Engineer: The target is LptA from Pseudomonadota, a periplasmic protein that helps carry lipopolysaccharide to the outer membrane. The site is a stretch of β-strands and adjoining loops near its N-terminus.

The target sequence is: MAHAASRDEDEPIRVDARSVEANDKTGTVVYSGDVLVEQGRLSIQADRIEITARKGKTELVRATGKPAKLRQRSNDDRGEIRAEAGRVDYHVSLRKVDLVGHVALRRGEDLFTADVLHYDLDSKSLNAAGDEKSDGRVHAVIQPKKPGEPAPRP

The starting minibinder, 87 residues long, is: MKLRARVIVERNPDGTFDFTYYLSDGRTLTATSPEGMSLSRHFRAIRRVLKEAFPGYADVPFLIRGERDPDADTTTYFVELERLDDN

Modelled complex:
């Protein structure tokens, strides 16, 4: 049975940067200087991005910046995610993102902040568990609806 | 021993891309490709040409460093191939 839907992780990874260093011994490529990585609806901007591959498949995209920025576009603007952190680790095949260092994540008008945040690109779930250097908390600011704005459907 | 190459990638007006390879053995090689400007596509093309040019190094890992010049719409790559004999 064929499973037809194309997903972001099946799209090519495109990178723009000022410089690059690729080392076949370690399977790593390091991009520096206003780096932009795009894969389907996912994009990451950073000062430095390290991409690690195994057996020809990208496994980890590690971005660092002041801040590094992540965006996941959606057909529905309520689902669009924008995040900032000191480091963004995108685990490509797992569809999971680790955000570390002064994390701010916005979904629509809602804002979530933490020292460490784990985000699942498929389920859109958030948690702060599993980092021994973190208080494990997520702080949320939920915006009230603007007057006259139509209510989003449930 | 280390072998080196400097590779200049330029975009032509018709949308194709010219690769010019300056090899450490003195050869100059050229190729034209419709492949895009993504850096990973550049790596694949460069590896293919250099493996053919240096067949004794076909299984040797590459170190590739590239710098983009946005004003000139070119990318320059510096490639090293180092065979580290265990003997």
């Amino acid at each position: 049975m064929a499973h037809a839907a194309s997903r972001d992780e099946d799209e090519p990874i495109r990178v723009d940067a000022r410089s690059v260093e690729a080392n076949d011994k370690t399977g790593t490529v390091v991009y520096s200087g206003d780096v932009l990585v795009e894969q389907g609806r996912l994009s990451i901007q950073a000062d430095r991005i390290e991409i690690t591959a195994r057996k020809g498949k990208t496994e980890l995209v590690r971005a660092t910046g002041k801040p590094a920025k992540l965006r996941q576009r959606s057909n529905d603007d309520r689902g669009e995610i924008r995040a900032e952190a000191g480091r963004v680790d995108y685990h490509v095949s797992l569809r999971k993102v680790d955000l570390v260092g002064h994390v701010a994540l916005r979904r629509g008008e809602d804002l979530f902040t933490a020292d460490v945040l784990h985000y699942d690109l498929d389920s859109k779930s958030l948690n702060a568990a599993g980092d021994e250097k973190s208080d494990g908390r997520v702080h949320a600011v939920i915006q009230p609806k603007k007057p006259g704005e139509p209510a989003p459907r449930p | 021993m280390k072998l080196r190459a400097r590779v200049i990638v330029e975009r032509n007006p018709d949308g194709t891309f010219d690769f010019t390879y300056y090899l450490s053995d003195g050869r100059t090689l050229t190729a034209t490709s419709p492949e895009g400007m993504s850096l990973s596509r550049h790596f694949r093309a460069i590896r293919r040409v250099l493996k053919e040019a240096f067949p004794g190094y076909a299984d040797v890992p590459f170190l590739i460093r590239g710098e983009r010049d946005p004003d000139a719409d070119t990318t320059t790559y510096f490639v090293e191939l180092e065979r580290l004999d265990d003997n």

How do the two meet?

Analyst: All structures here, and all verdicts on whether binding rises, falls or holds, are computed rather than measured. Binder strand 4 pairs with the target, its F62, I64, G66 and R68 making backbone hydrogen bonds to target D24, A22, V20 and R18, respectively. From binder helix 1, L39 and F43 cover a hydrophobic patch of target V20, A22, V29 and Y31.

Engineer: With that design as the reference, what does P61→T do in the loop before strand 4?

Analyst: Predicted binding is reduced. Binder P61 rests against target D24 and K25, whereas the variant cannot be placed reliably on the target. Proline restricts the backbone, so it may hold the entrance to strand 4 in shape.

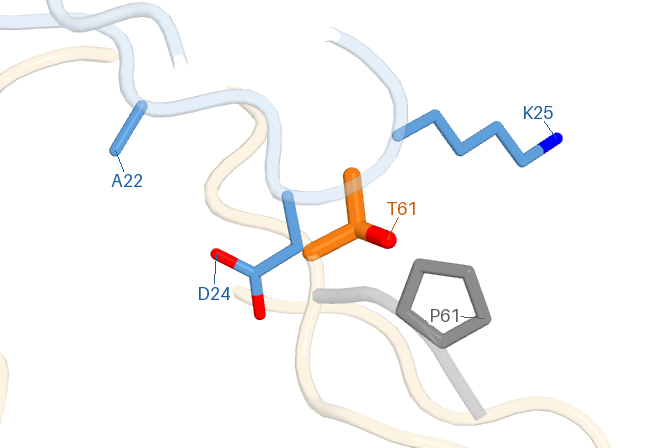
P61→T is overlaid on the reference pose, with the old side chain gray, the new one orange, and target A22, D24 and K25 blue. Each close-up shows one of several predicted models, with close polar atoms joined by dashes; the text goes by what most predictions agree on, which may be fewer bonds.

Engineer: What about L39→E/R47→G, both in helix 1?

Analyst: The variant scores below the reference. Binder L39 sits against target V20 and Y31, and R47 forms a salt bridge with target D24. The new contacts are uncertain, but glutamate brings charge to a hydrophobic patch, while glycine cannot form the bridge and tends to loosen helices. Either mutation could be responsible.

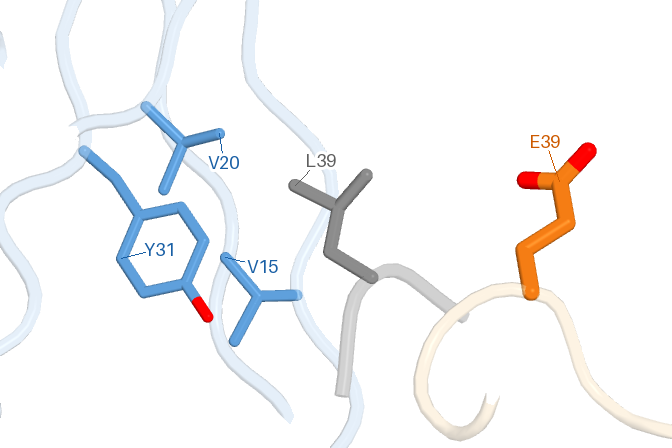
L39→E is overlaid on the reference pose beside target V15, V20 and Y31.

Engineer: How does P61→R fare?

Analyst: It is predicted to weaken binding. Arginine could in principle pair with target D24, but no dependable arrangement emerges to replace proline's contacts with D24 and K25. That two such different replacements lose ground suggests the proline ring matters, and P61 stays.

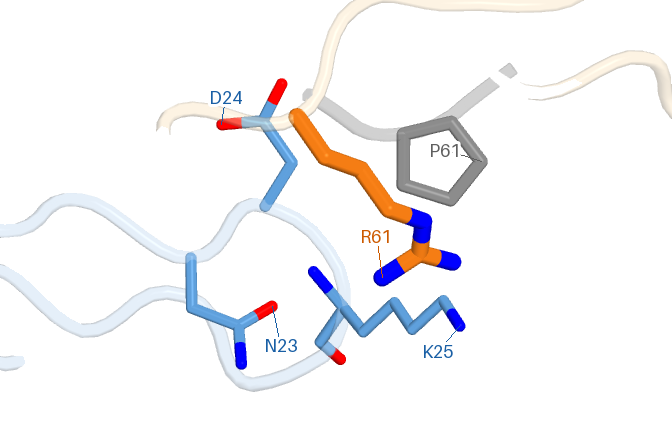
P61→R is overlaid on the reference pose near target N23, D24 and K25.

Engineer: And L39→M in helix 1?

Analyst: Predicted affinity is far higher, and this becomes the reference. Binder M39 keeps leucine's contacts with target V20 and Y31, reaches A17, and hydrogen-bonds through its backbone to V15 and D16. Neighbouring binder S40 gains hydrogen bonds to the backbone of target I13 and V15, although binder L63 loses contact with target E21. The longer, unbranched side chain probably lets the start of the helix settle closer while keeping the hydrophobic patch covered.

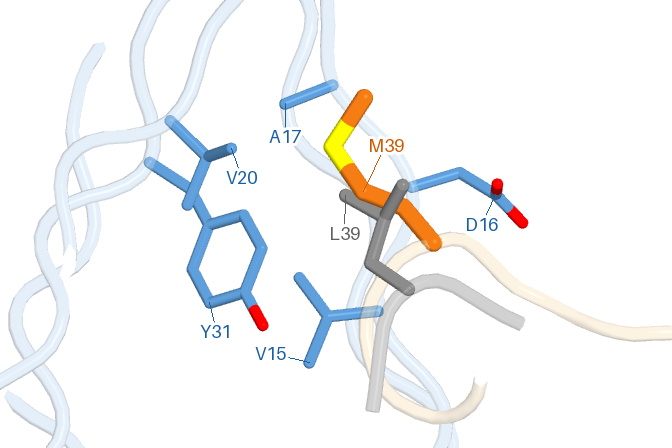
L39→M is shown with target V15, D16, A17, V20 and Y31.

Engineer: What comes of R41→E/V60→A, in helix 1 and the loop before strand 4?

Analyst: Predicted binding is improved, and both mutations are carried forward. Binder R41 puts a positive charge near target R14, whereas E41 lies against that arginine and forms a salt bridge. Binder V60 has no consistent contact, and A60 only grazes target D24. Turning repulsion into attraction is the likelier explanation, though the pair does not separate the two effects.

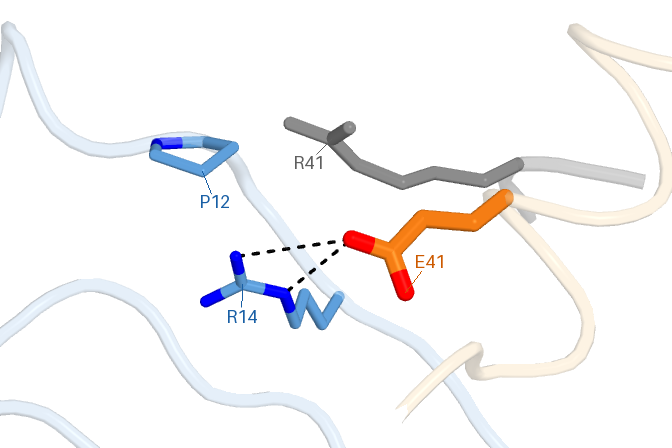
R41→E is shown beside target P12 and R14.

Engineer: What happens with F62→E/G66→A in strand 4?

Analyst: This variant scores far below the reference. Binder F62 and G66 pair with the backbone of target D24 and V20, and with both replaced there is no trustworthy placement. Glutamate may repel D24, and alanine's methyl group may crowd the interface near V20, but neither can be singled out here.

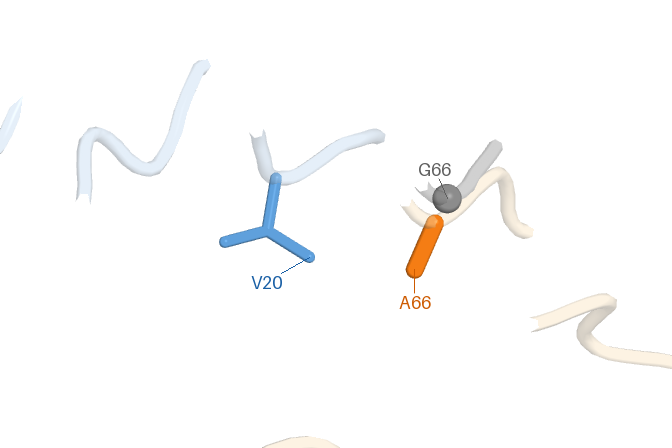
G66→A is shown with target V20.

Engineer: And S38→D/F62→E, which combines that glutamate with a mutation just before helix 1?

Analyst: Predicted affinity is lower, so neither is kept. Binder residue 38 shifts its contact from target R14 to D16. Binder E62 sits near the like-charged target D24, without the hydrogen bonds F62 makes. The salt bridge from binder R47 to D24 also goes, as does binder F43's packing against target V20 and A22. New contacts from binder M39 to target S19 and binder L63 to target V20 apparently do not compensate.

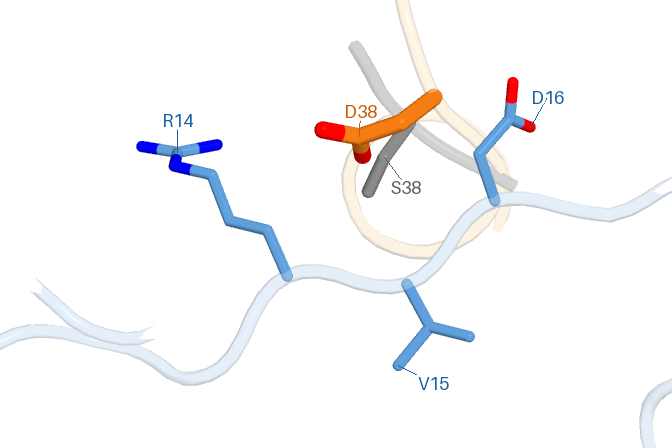
S38→D is shown with target R14, V15 and D16.

Engineer: What does F43→L do in helix 1?

Analyst: It is predicted to strengthen binding greatly, and it joins the reference. Binder F43 touches target V20, A22 and V29, while L43 touches only V20, and Y77 from binder strand 5 now reaches V20 too. The contacts alone hardly explain so large a gain. Perhaps the smaller hydrophobic side chain lets helix and sheet fit around V20 with less strain.

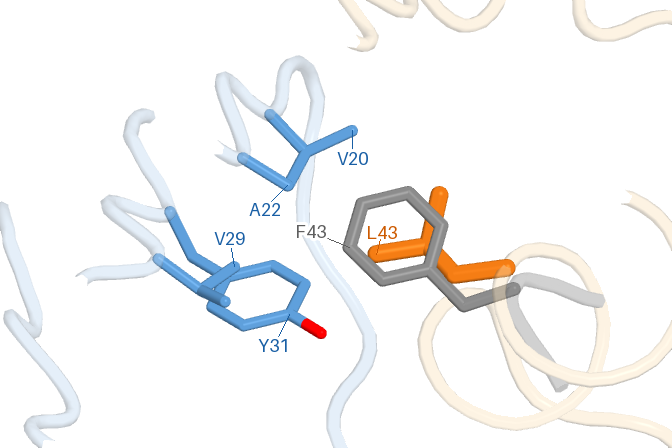
F43→L is shown among target V20, A22, V29 and Y31.

Engineer: How about F62→V in strand 4?

Analyst: Predicted binding is essentially unchanged, and the reference keeps F62. Valine makes the same backbone hydrogen bonds to target D24, so the aromatic ring seems dispensable.

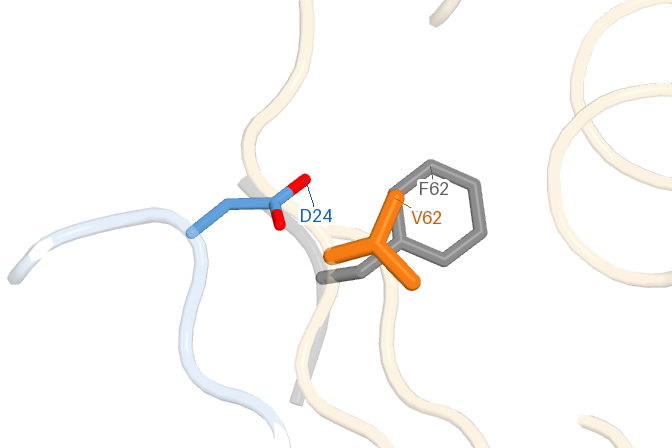
F62→V is shown beside target D24.

Engineer: What about E67→R/E82→D, in strands 4 and 5?

Analyst: The pair scores about level with the reference and is not kept. Binder residue 67 only brushes target R18 and S19 with either charge, and shortening binder E82 removes a marginal contact with target K25. Both positions appear peripheral.

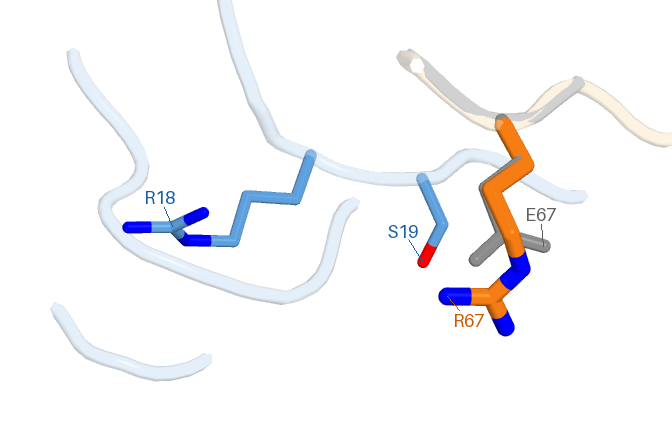
E67→R is shown with target R18 and S19.

Engineer: And R68→K, further along strand 4?

Analyst: Predicted affinity is about the same, so R68 stays. Lysine retains the backbone bond and packing with target R18, and adds a salt bridge to target D16 and contact with A17. Binder E67 also settles against target S19. These additions bring no clear benefit, possibly because water competes for such polar groups.

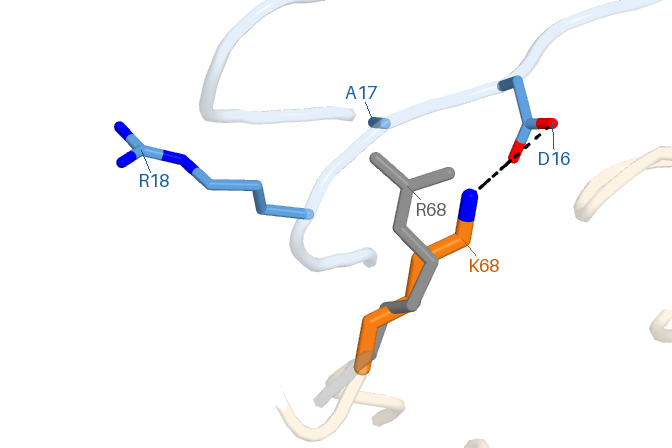
R68→K is shown with target D16, A17 and R18.

Engineer: How does I64→M/E82→D compare, again in strands 4 and 5?

Analyst: It leaves predicted binding much as it is, and neither mutation is adopted. Binder M64 preserves isoleucine's backbone bond to target A22. Here binder D82 forms a salt bridge with target K25, which E82 only skims, but the same mutation makes no bridge in the other pair, so it looks unreliable.

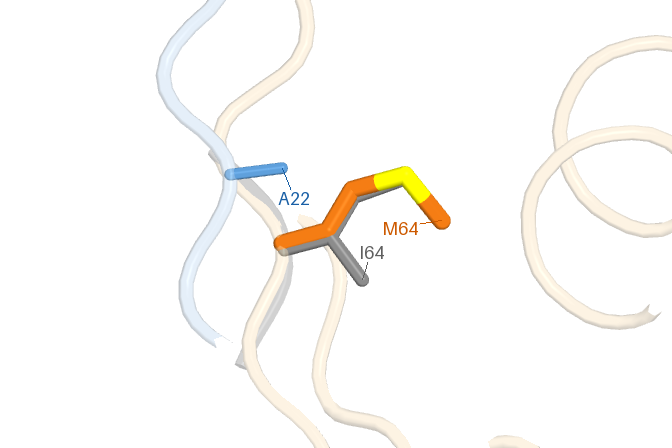
I64→M is shown beside target A22.

Engineer: What does M37→D do in the loop before helix 1?

Analyst: The variant roughly ties with the reference, which retains M37. Methionine has only a glancing contact with target R14, and aspartate has similarly faint ones with R14 and D16, while binder M39 picks up target R18. The new charge finds no salt bridge, which may be why little changes.

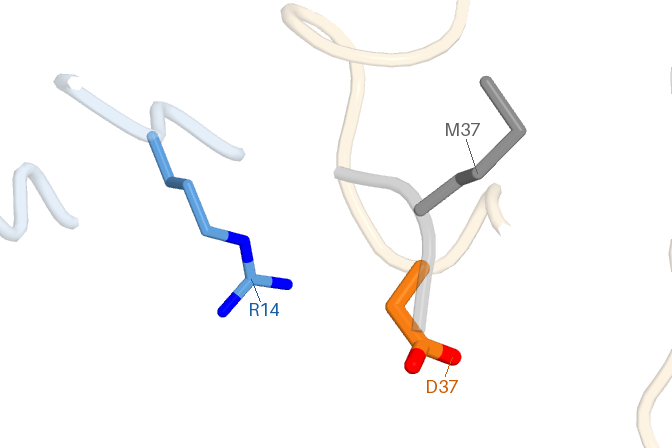
M37→D is shown near target R14.

Engineer: What about R68→V in strand 4?

Analyst: Predicted binding holds steady, and R68 again remains. Valine keeps both the backbone bond and the packing with target R18. Since arginine, lysine and valine fare alike, this position probably contributes more through its backbone than through charge.

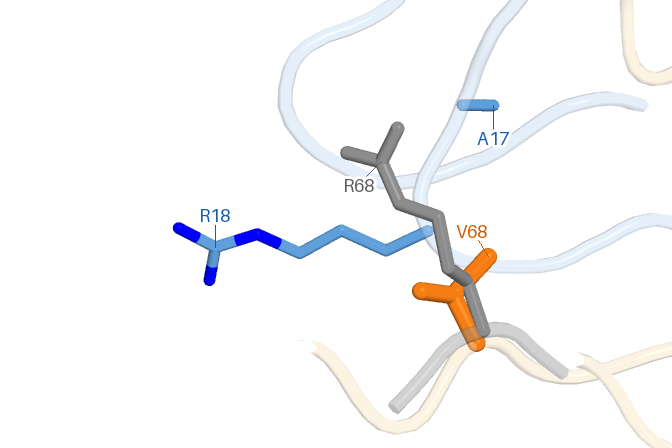
R68→V is shown with target A17 and R18.

Engineer: And F62→E by itself?

Analyst: It scores below the reference. Binder E62 keeps the backbone-to-backbone bond with target D24 but loses the other hydrogen bond that F62's backbone makes to that residue. Because valine is tolerated, the likely cause is negative charge beside D24 rather than loss of the ring. This may also contribute to both earlier pairs containing F62→E.

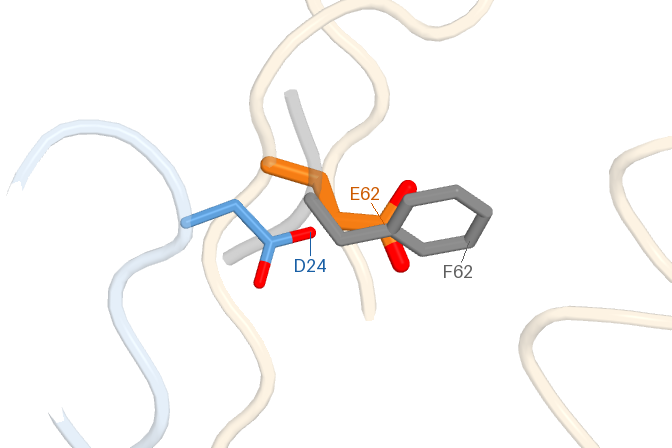
F62→E is shown beside target D24.

Engineer: Which design ranks highest overall?

Analyst: The one carrying L39→M/R41→E/F43→L/V60→A. Its predicted binding is far better than that of the start, and its interface is modelled with confidence.

Its sequence is: MKLRARVIVERNPDGTFDFTYYLSDGRTLTATSPEGMSMSEHLRAIRRVLKEAFPGYADAPFLIRGERDPDADTTTYFVELERLDDN

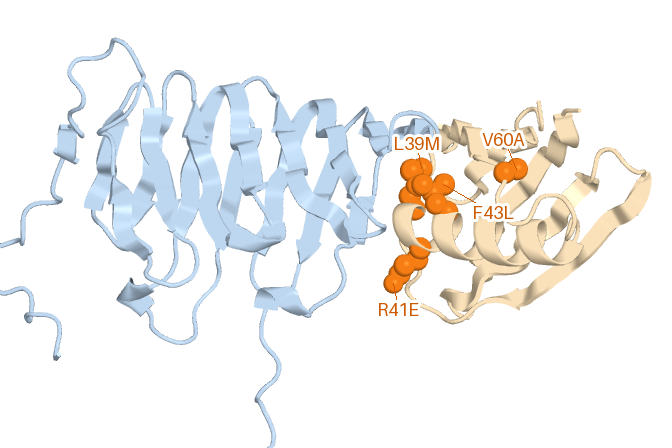
The whole final complex shows the target in pale blue and the binder in pale orange, with side chains that differ from the start as orange spheres.

Engineer: So what does this target want from a binder?

Analyst: The predictions favor a strand that pairs with the target backbone from R18 to D24, through binder positions 62, 64, 66 and 68. Side chains there have some freedom: phenylalanine or valine at 62, isoleucine or apparently methionine at 64, and arginine, lysine or valine at 68. Proline is preferred at binder position 61.

On the binder helix, they favor flexible, hydrophobic methionine at 39 and leucine over bulkier phenylalanine at 43, both joining binder Y77 around target V20. Binder S40 hydrogen-bonds to the backbone of target V15, while acidic E41 and basic R47 meet target R14 and D24.

They argue against glutamate at binder position 62 and against threonine or arginine at 61. Glutamate at 39, glycine at 47 and alanine at 66 are also suspect, though each appears only alongside another mutation. Extra salt bridges to target D16 or K25 bring no clear predicted gain.